# Nanobody variants against a halobacterial thioredoxin

A surface that mixes exposed hydrophobic groups with charged and polar ones makes competing demands on a binder. Covering the hydrophobic groups is favorable, but their polar neighbors lose water in the process and need suitable partners in return. The thiol reductase thioredoxin from Halobacteria presents such a site, spread over several loops and the adjoining helices. The binder examined here is a nanobody (VHH) of 116 residues.

Target sequence: MAVTIKDFYADWCGPCKSQEQILEELEAEYDGVEFERIDVDERQEIANEYQVRSLPTLIVENDEGIVDRFVGVTQADDLTDAFEKAQAGAEA

Starting nanobody: EVQLVESGGGLVQPGRSLTLSCAASGFTGIFFMMGWYRQAPGKQRELVAAIVFGSTYYADSVKGRFTISRDNAKNSIYLQMNSLRPEDTALYYCAAKRGILSPLYWGQGTQVTVSS

Backbone model:
Amino acid sequence: MAVTIKDFYADWCGPCKSQEQILEELEAEYDGVEFERIDVDERQEIANEYQVRSLPTLIVENDEGIVDRFVGVTQADDLTDAFEKAQAGAEA
Amino acid sequence: EVQLVESGGGLVQPGRSLTLSCAASGFTGIFFMMGWYRQAPGKQRELVAAIVFGSTYYADSVKGRFTISRDNAKNSIYLQMNSLRPEDTALYYCAAKRGILSPLYWGQGTQVTVSS
Repeated sequence: MAVTIKDFYADWCGPCKSQEQILEELEAEYDGVEFERIDVDERQEIANEYQVRSLPTLIVENDEGIVDRFVGVTQADDLTDAFEKAQAGAEA
Repeated sequence: EVQLVESGGGLVQPGRSLTLSCAASGFTGIFFMMGWYRQAPGKQRELVAAIVFGSTYYADSVKGRFTISRDNAKNSIYLQMNSLRPEDTALYYCAAKRGILSPLYWGQGTQVTVSS
């Protein structure tokens, strides 16, 4: 399945910087996942659609919908687990 | 309508100091975030400093040199800029948010030029 991770962030969000570094390392090593970074100050309608209420927030989704949601800085191991679940289908 | 008015910009020599001020009107509540952005010619606008729920954030390039402060009674923020460098030359914008997903309100900007 096609898998996307959405990283909701803002410039004024200190912890978002730590999350960005983790995602950059994952993106360099992990194929088959689209990494999308969403500035909540530029894309408020998308942040509202996903009901983002704190930052950082990460959404892992596939063609069938949202697979996982993470609030706060999330480490690579948890994210790769979510990617694999999303690639195999969330309801398996 | 929220309006933000910056003041205090100017031309200064390297190593000198400036204080920027930003006064907000059209909103009597407490802003979720107030801060300073800057944009140098040919560069993207970048966050310089912000106050979010009483916490402060600074860009790495200004830490130890710039200090942001807030006066809620005057609905104002200030940026004390010490040890100014030529690379601090930019148009400085005041910005504010009512809530985490609210739009940013922007001032018109005040020019800071650091040159001999």

Every structure and every effect described here is a computational prediction, with nothing measured in a laboratory. Residues are numbered sequentially along each chain, without an antibody numbering scheme. Mutations are always in the binder, and each mutant is compared with the parent, meaning the best design up to that point.

## The CDR3 and CDR2 loops

L104Y replaces a CDR3 leucine with a larger aromatic side chain bearing a hydroxyl. The starting design has no reliable placement on the target, so the partners of this leucine, like those of its other residues, are unknown. The mutant ranks about level with the parent and is not carried forward. Its placement is also uncertain, and the added ring brings no evident benefit.

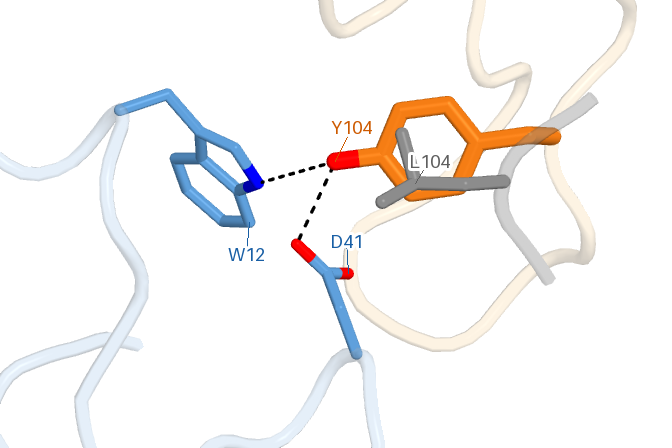
Binder mutation L104Y with target W12 and D41, showing the old side chain in gray, the new one in orange and target residues in blue. Each close-up shows one of several predicted models, with close polar atoms joined by dashes; the text follows the consensus of the predictions, so the two can differ.

L104N puts a small, neutral amide in place of the same leucine. It is predicted to be tolerated, with no appreciable gain, and the parent stays. The binding mode remains unresolved. Leucine, tyrosine and asparagine thus behave alike here despite their differences in size and polarity.

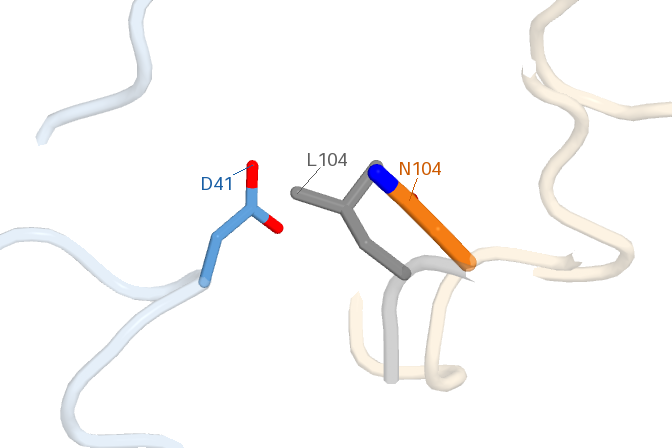
Binder mutation L104N, shown with target D41.

V52F+P103H enlarges a CDR2 valine and exchanges a CDR3 proline for histidine, at two positions without assigned contacts. The double mutant scores below the parent. No dependable contacts emerge. Extra bulk at position 52 or loss of the proline's backbone constraint could be responsible, but the two effects cannot be separated.

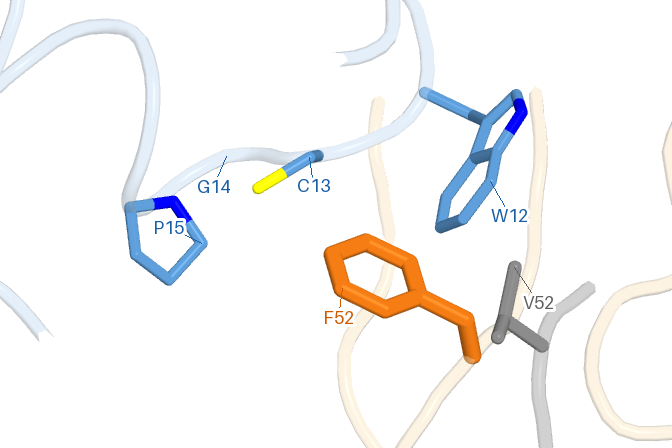
The V52F mutation of the binder, with target W12, C13, G14 and P15.

L101H exchanges another CDR3 leucine, whose partners are likewise unknown, for a polar imidazole ring. This mutant is expected to be a weaker binder than the parent. It does not settle into a defined position, so a need for hydrophobic surface at position 101 is only a tentative reading.

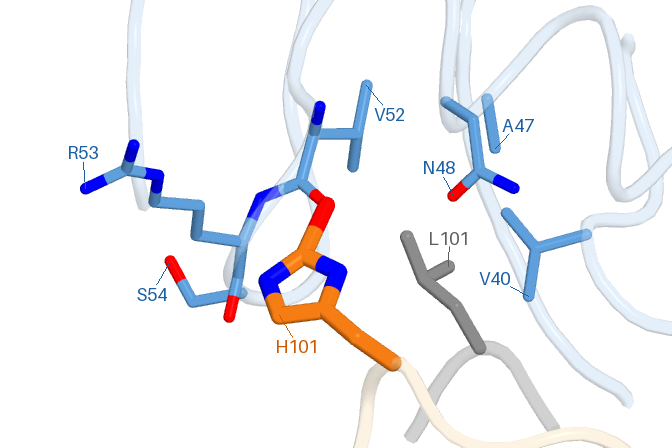
Binder mutation L101H among target V40, A47, N48, V52, R53 and S54.

V52W returns to the binder's CDR2 valine and, as a single change, installs the largest aromatic side chain. The result is a predicted loss. There is no trustworthy interface to inspect, although both mutants with a large ring at this position rank worse, which may reflect limited room.

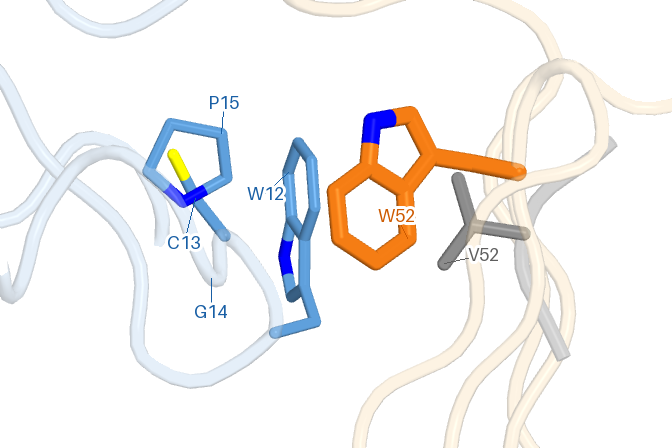
Binder mutation V52W, with target W12, C13, G14 and P15.

S102Y replaces a small CDR3 serine of undetermined contacts with tyrosine. The ranking is essentially unchanged, and the serine is retained. The complex is still poorly defined, leaving no structural explanation for why the extra volume matters so little.

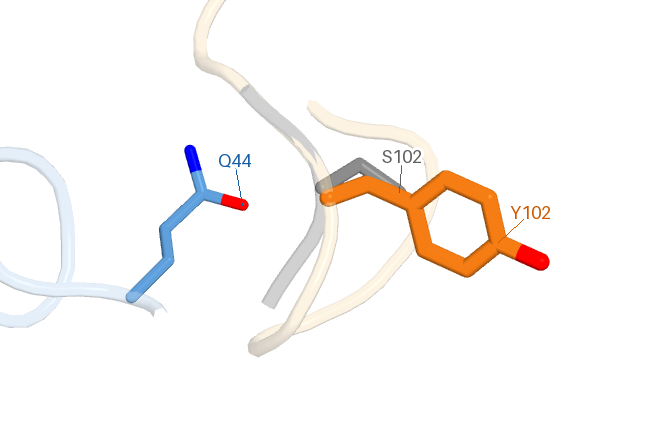
Binder mutation S102Y, shown with target Q44.

## CDR1 and its neighboring loops

F32L+V52I removes an aromatic ring from CDR1 and lengthens the CDR2 valine by one carbon. Neither original residue has a known partner in the parent. The pair ranks worse and yields no credible docking arrangement. Both positions remain hydrophobic, which suggests that shape matters at one or both, but the loss cannot be assigned to either mutation.

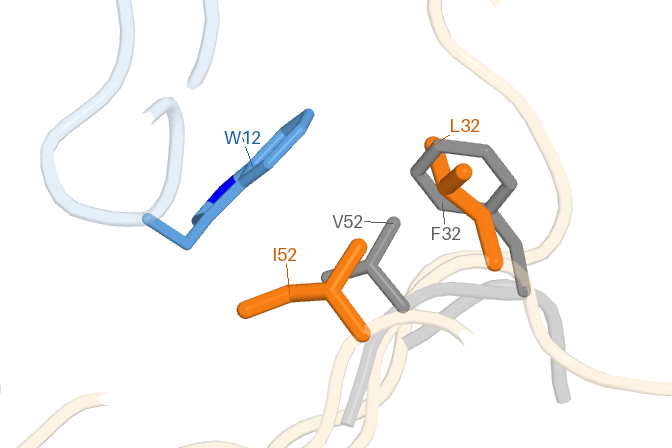
Binder mutations F32L+V52I, with target W12.

M33W+Y57H replaces a flexible CDR1 methionine with a rigid indole and a CDR2 tyrosine with a smaller ring, again where the original contacts are undefined. The combination is predicted to be damaging. Its geometry is too uncertain to show why, and neither mutation is tested alone.

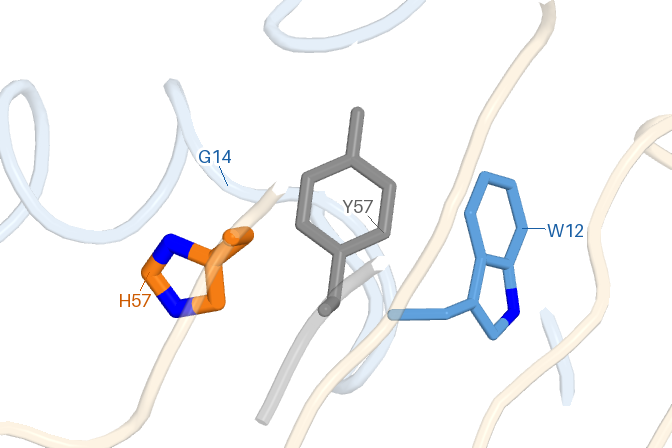
The Y57H mutation of the binder, with target W12 and G14.

L101Y revisits the CDR3 leucine at position 101, this time with tyrosine. The mutant scores below the parent and has no settled orientation on the target. Since histidine and tyrosine both lose ground here, the position may prefer a branched aliphatic group to a flat ring carrying polar atoms.

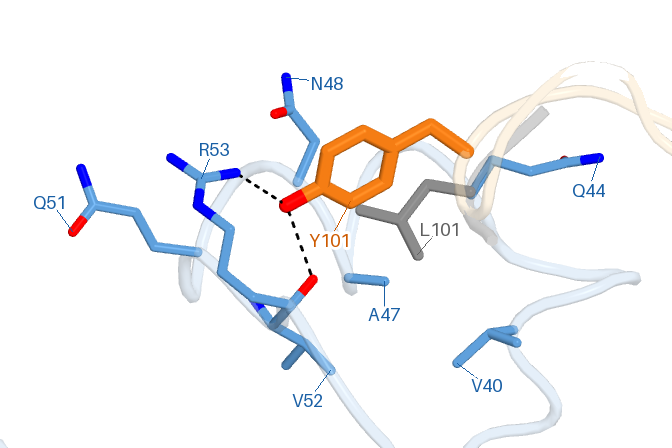
Binder mutation L101Y among target V40, Q44, A47, N48, Q51, V52 and R53.

M33R keeps a long, flexible side chain in CDR1 but gives it a positive charge. What the methionine touches in the parent is unresolved. The mutant is expected to be a weaker binder, and no arginine contact can be assigned. One possible cost is the removal of water from a charged group where a nonpolar one previously sat.

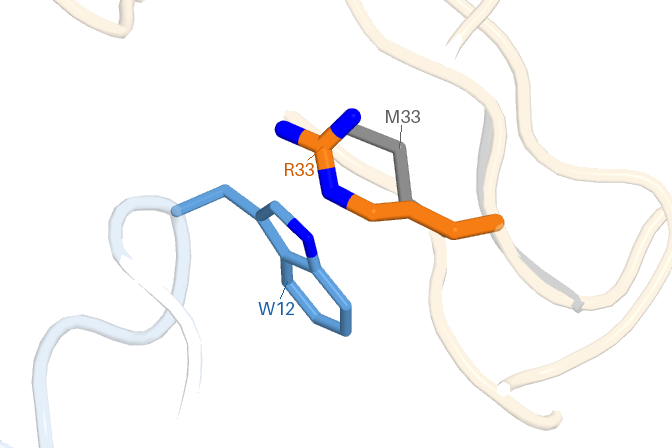
Binder mutation M33R with target W12, the old binder being laid onto the new pose.

I30S+M33R combines that arginine with a small polar residue in place of a CDR1 isoleucine, also of unknown contacts. This mutant ranks worse than the parent, and its placement remains doubtful. M33R is already unfavorable alone, so the result shows only that I30S does not rescue it.

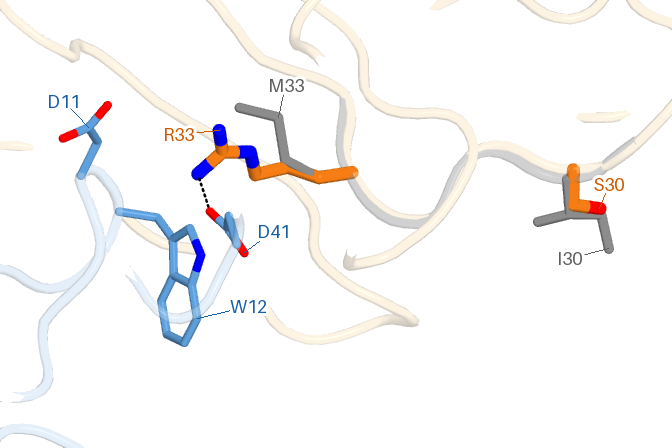
Binder mutations I30S+M33R with target D11, W12 and D41, the old binder being superimposed on the new pose.

I100R introduces a positive charge in place of a branched hydrophobic CDR3 residue with no established partner. The outcome is a predicted loss, without interpretable contacts. Together with M33R, it suggests that simply adding positive charge is not enough, even against a target rich in acidic residues.

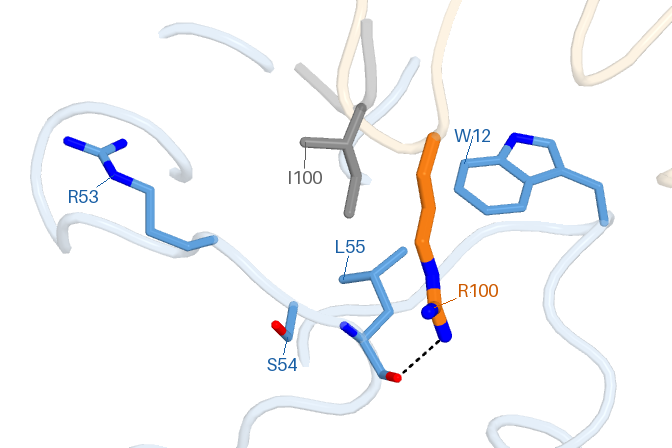
Binder mutation I100R, with target W12, R53, S54 and L55.

## The C-terminal end of CDR3

L104H places an imidazole at the position already sampled with tyrosine and asparagine, where the leucine has no assignable contacts. The mutant ranks far better and becomes the parent. The nanobody now adopts a well-defined position, with H104 resting against target D41.

Histidine is a plausible neighbor for a carboxylate because its compact ring has polarized edges and can take up a proton. The model shows only packing, however, so any electrostatic contribution is an inference. Tyrosine is also aromatic and asparagine is also polar, yet neither helps, which points to histidine's particular combination of size, shape and polarity.

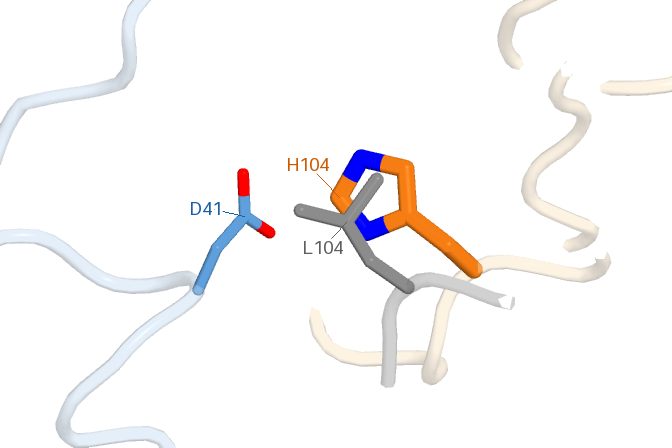
Binder mutation L104H, shown with target D41.

H104G removes the side chain that lies against target D41 and makes the backbone more flexible. The predicted loss is large, and the parent keeps H104. With glycine, the nanobody no longer has a reliable placement. Relief from leucine's bulk is therefore unlikely to explain the preceding gain, and the histidine ring itself appears to contribute.

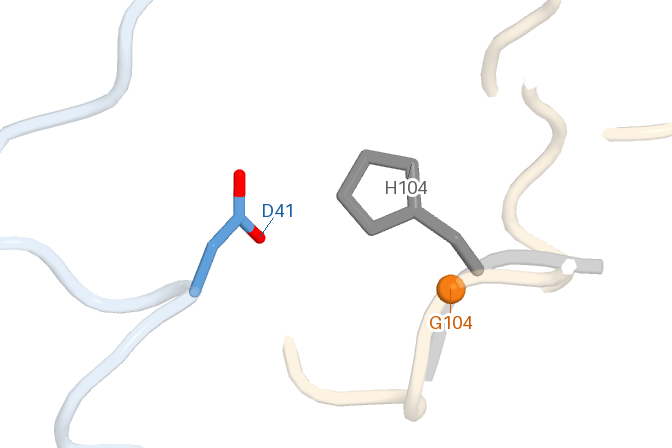
Binder mutation H104G, shown with target D41.

## The CDR2 flank and central CDR3

Y57N substitutes a short amide for a CDR2 tyrosine that lies against target G14 and P15. The mutation is predicted to be advantageous and joins L104H in the parent. N57 keeps the G14 contact, gives up P15, and touches target W12. It also forms hydrogen bonds to the backbone of target D11 and to target K17.

Nearby, binder A50 now meets target W12, and the backbone of binder Y58 forms a hydrogen bond with target K17. Binder K63 also comes close to K17, a potentially repulsive pairing of like charges. A likely reading is that the shorter side chain lets CDR2 sit closer, and that the new packing and hydrogen bonds outweigh both this repulsion and the lost proline contact.

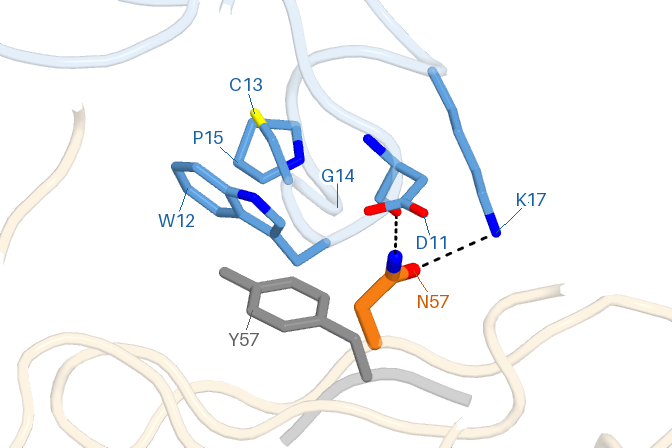
Binder mutation Y57N, with target D11, W12, C13, G14, P15 and K17.

F53Q+G99E replaces a CDR2 phenylalanine with a polar amide and a CDR3 glycine with an acidic residue. Neither original residue touches the target consistently. The mutant scores above the parent, and both mutations are carried forward.

Q53 and E99 make no persistent target contacts either, and binder I100 loses its contact with target L55, so the contacts do not explain the gain. Removing an exposed hydrophobic ring or restricting CDR3 flexibility might help indirectly, but neither mutation can be credited individually.

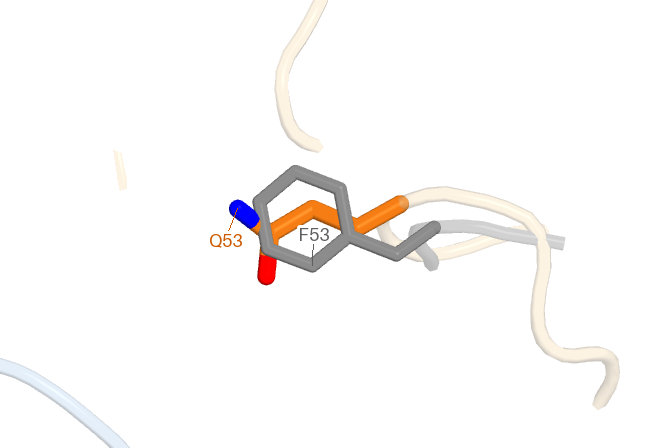
The F53Q mutation of the binder, with no target residue near enough to be drawn.

## The interface as a whole

The best design in the series is F53Q+Y57N+G99E+L104H. It ranks far better than the starting nanobody, and its interface is predicted with confidence.

Final nanobody: EVQLVESGGGLVQPGRSLTLSCAASGFTGIFFMMGWYRQAPGKQRELVAAIVQGSTNYADSVKGRFTISRDNAKNSIYLQMNSLRPEDTALYYCAAKREILSPHYWGQGTQVTVSS

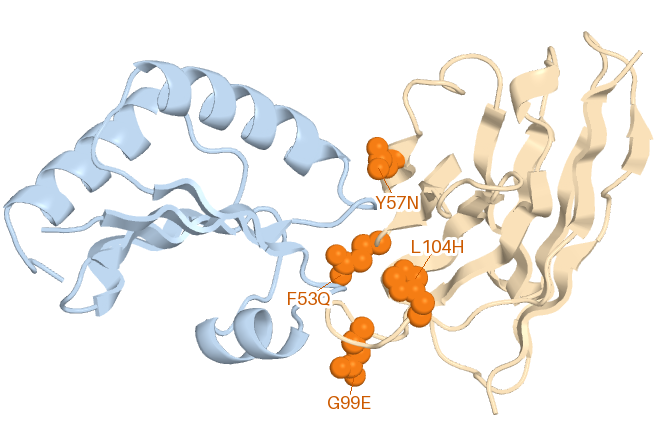
The whole final complex, with the target in pale blue, the binder in pale orange and side chains that differ from the start as orange spheres.

Target W12 is the center of the modelled interface. Binder F32, M33, L47, A50, V52, N57, K97 and I100 all pack around it, drawing on every CDR and the framework. The adjacent target D11 contacts binder Y37 and L47 and forms hydrogen bonds with Y37 and, through its backbone, N57. Binder N57 still touches target G14, but the K17 interactions are not among the final contacts and deserve less weight.

CDR3 covers the rest of the site. Its K97 forms a salt bridge with target D41, against which H104 also packs, while I100 reaches target R53 and S54. Binder L101 lies against target V40, A47 and N48, and its backbone forms a hydrogen bond with target Q44. In hindsight, these contacts offer a rationale for the losses among mutants altered at binder positions 32, 33, 52, 100 and 101, although those mutants all lack H104 and have uncertain geometry.

The predictions therefore favor a binder that surrounds target W12 with closely fitting nonpolar side chains, such as F32, M33, V52 and I100, and keeps an aliphatic leucine at 101. The target's aspartates are best served by polar partners: Y37 and a short amide at 57 for D11, and K97 with a histidine at 104 for D41. Histidine at 104 is the most strongly supported choice, since leucine, tyrosine, asparagine and glycine do not substitute for it, whereas Q53 and E99 are supported only as a pair. The predictions disfavor arginine at binder positions 33 and 100, polar rings at 101, and a bulky aromatic such as tryptophan at 52.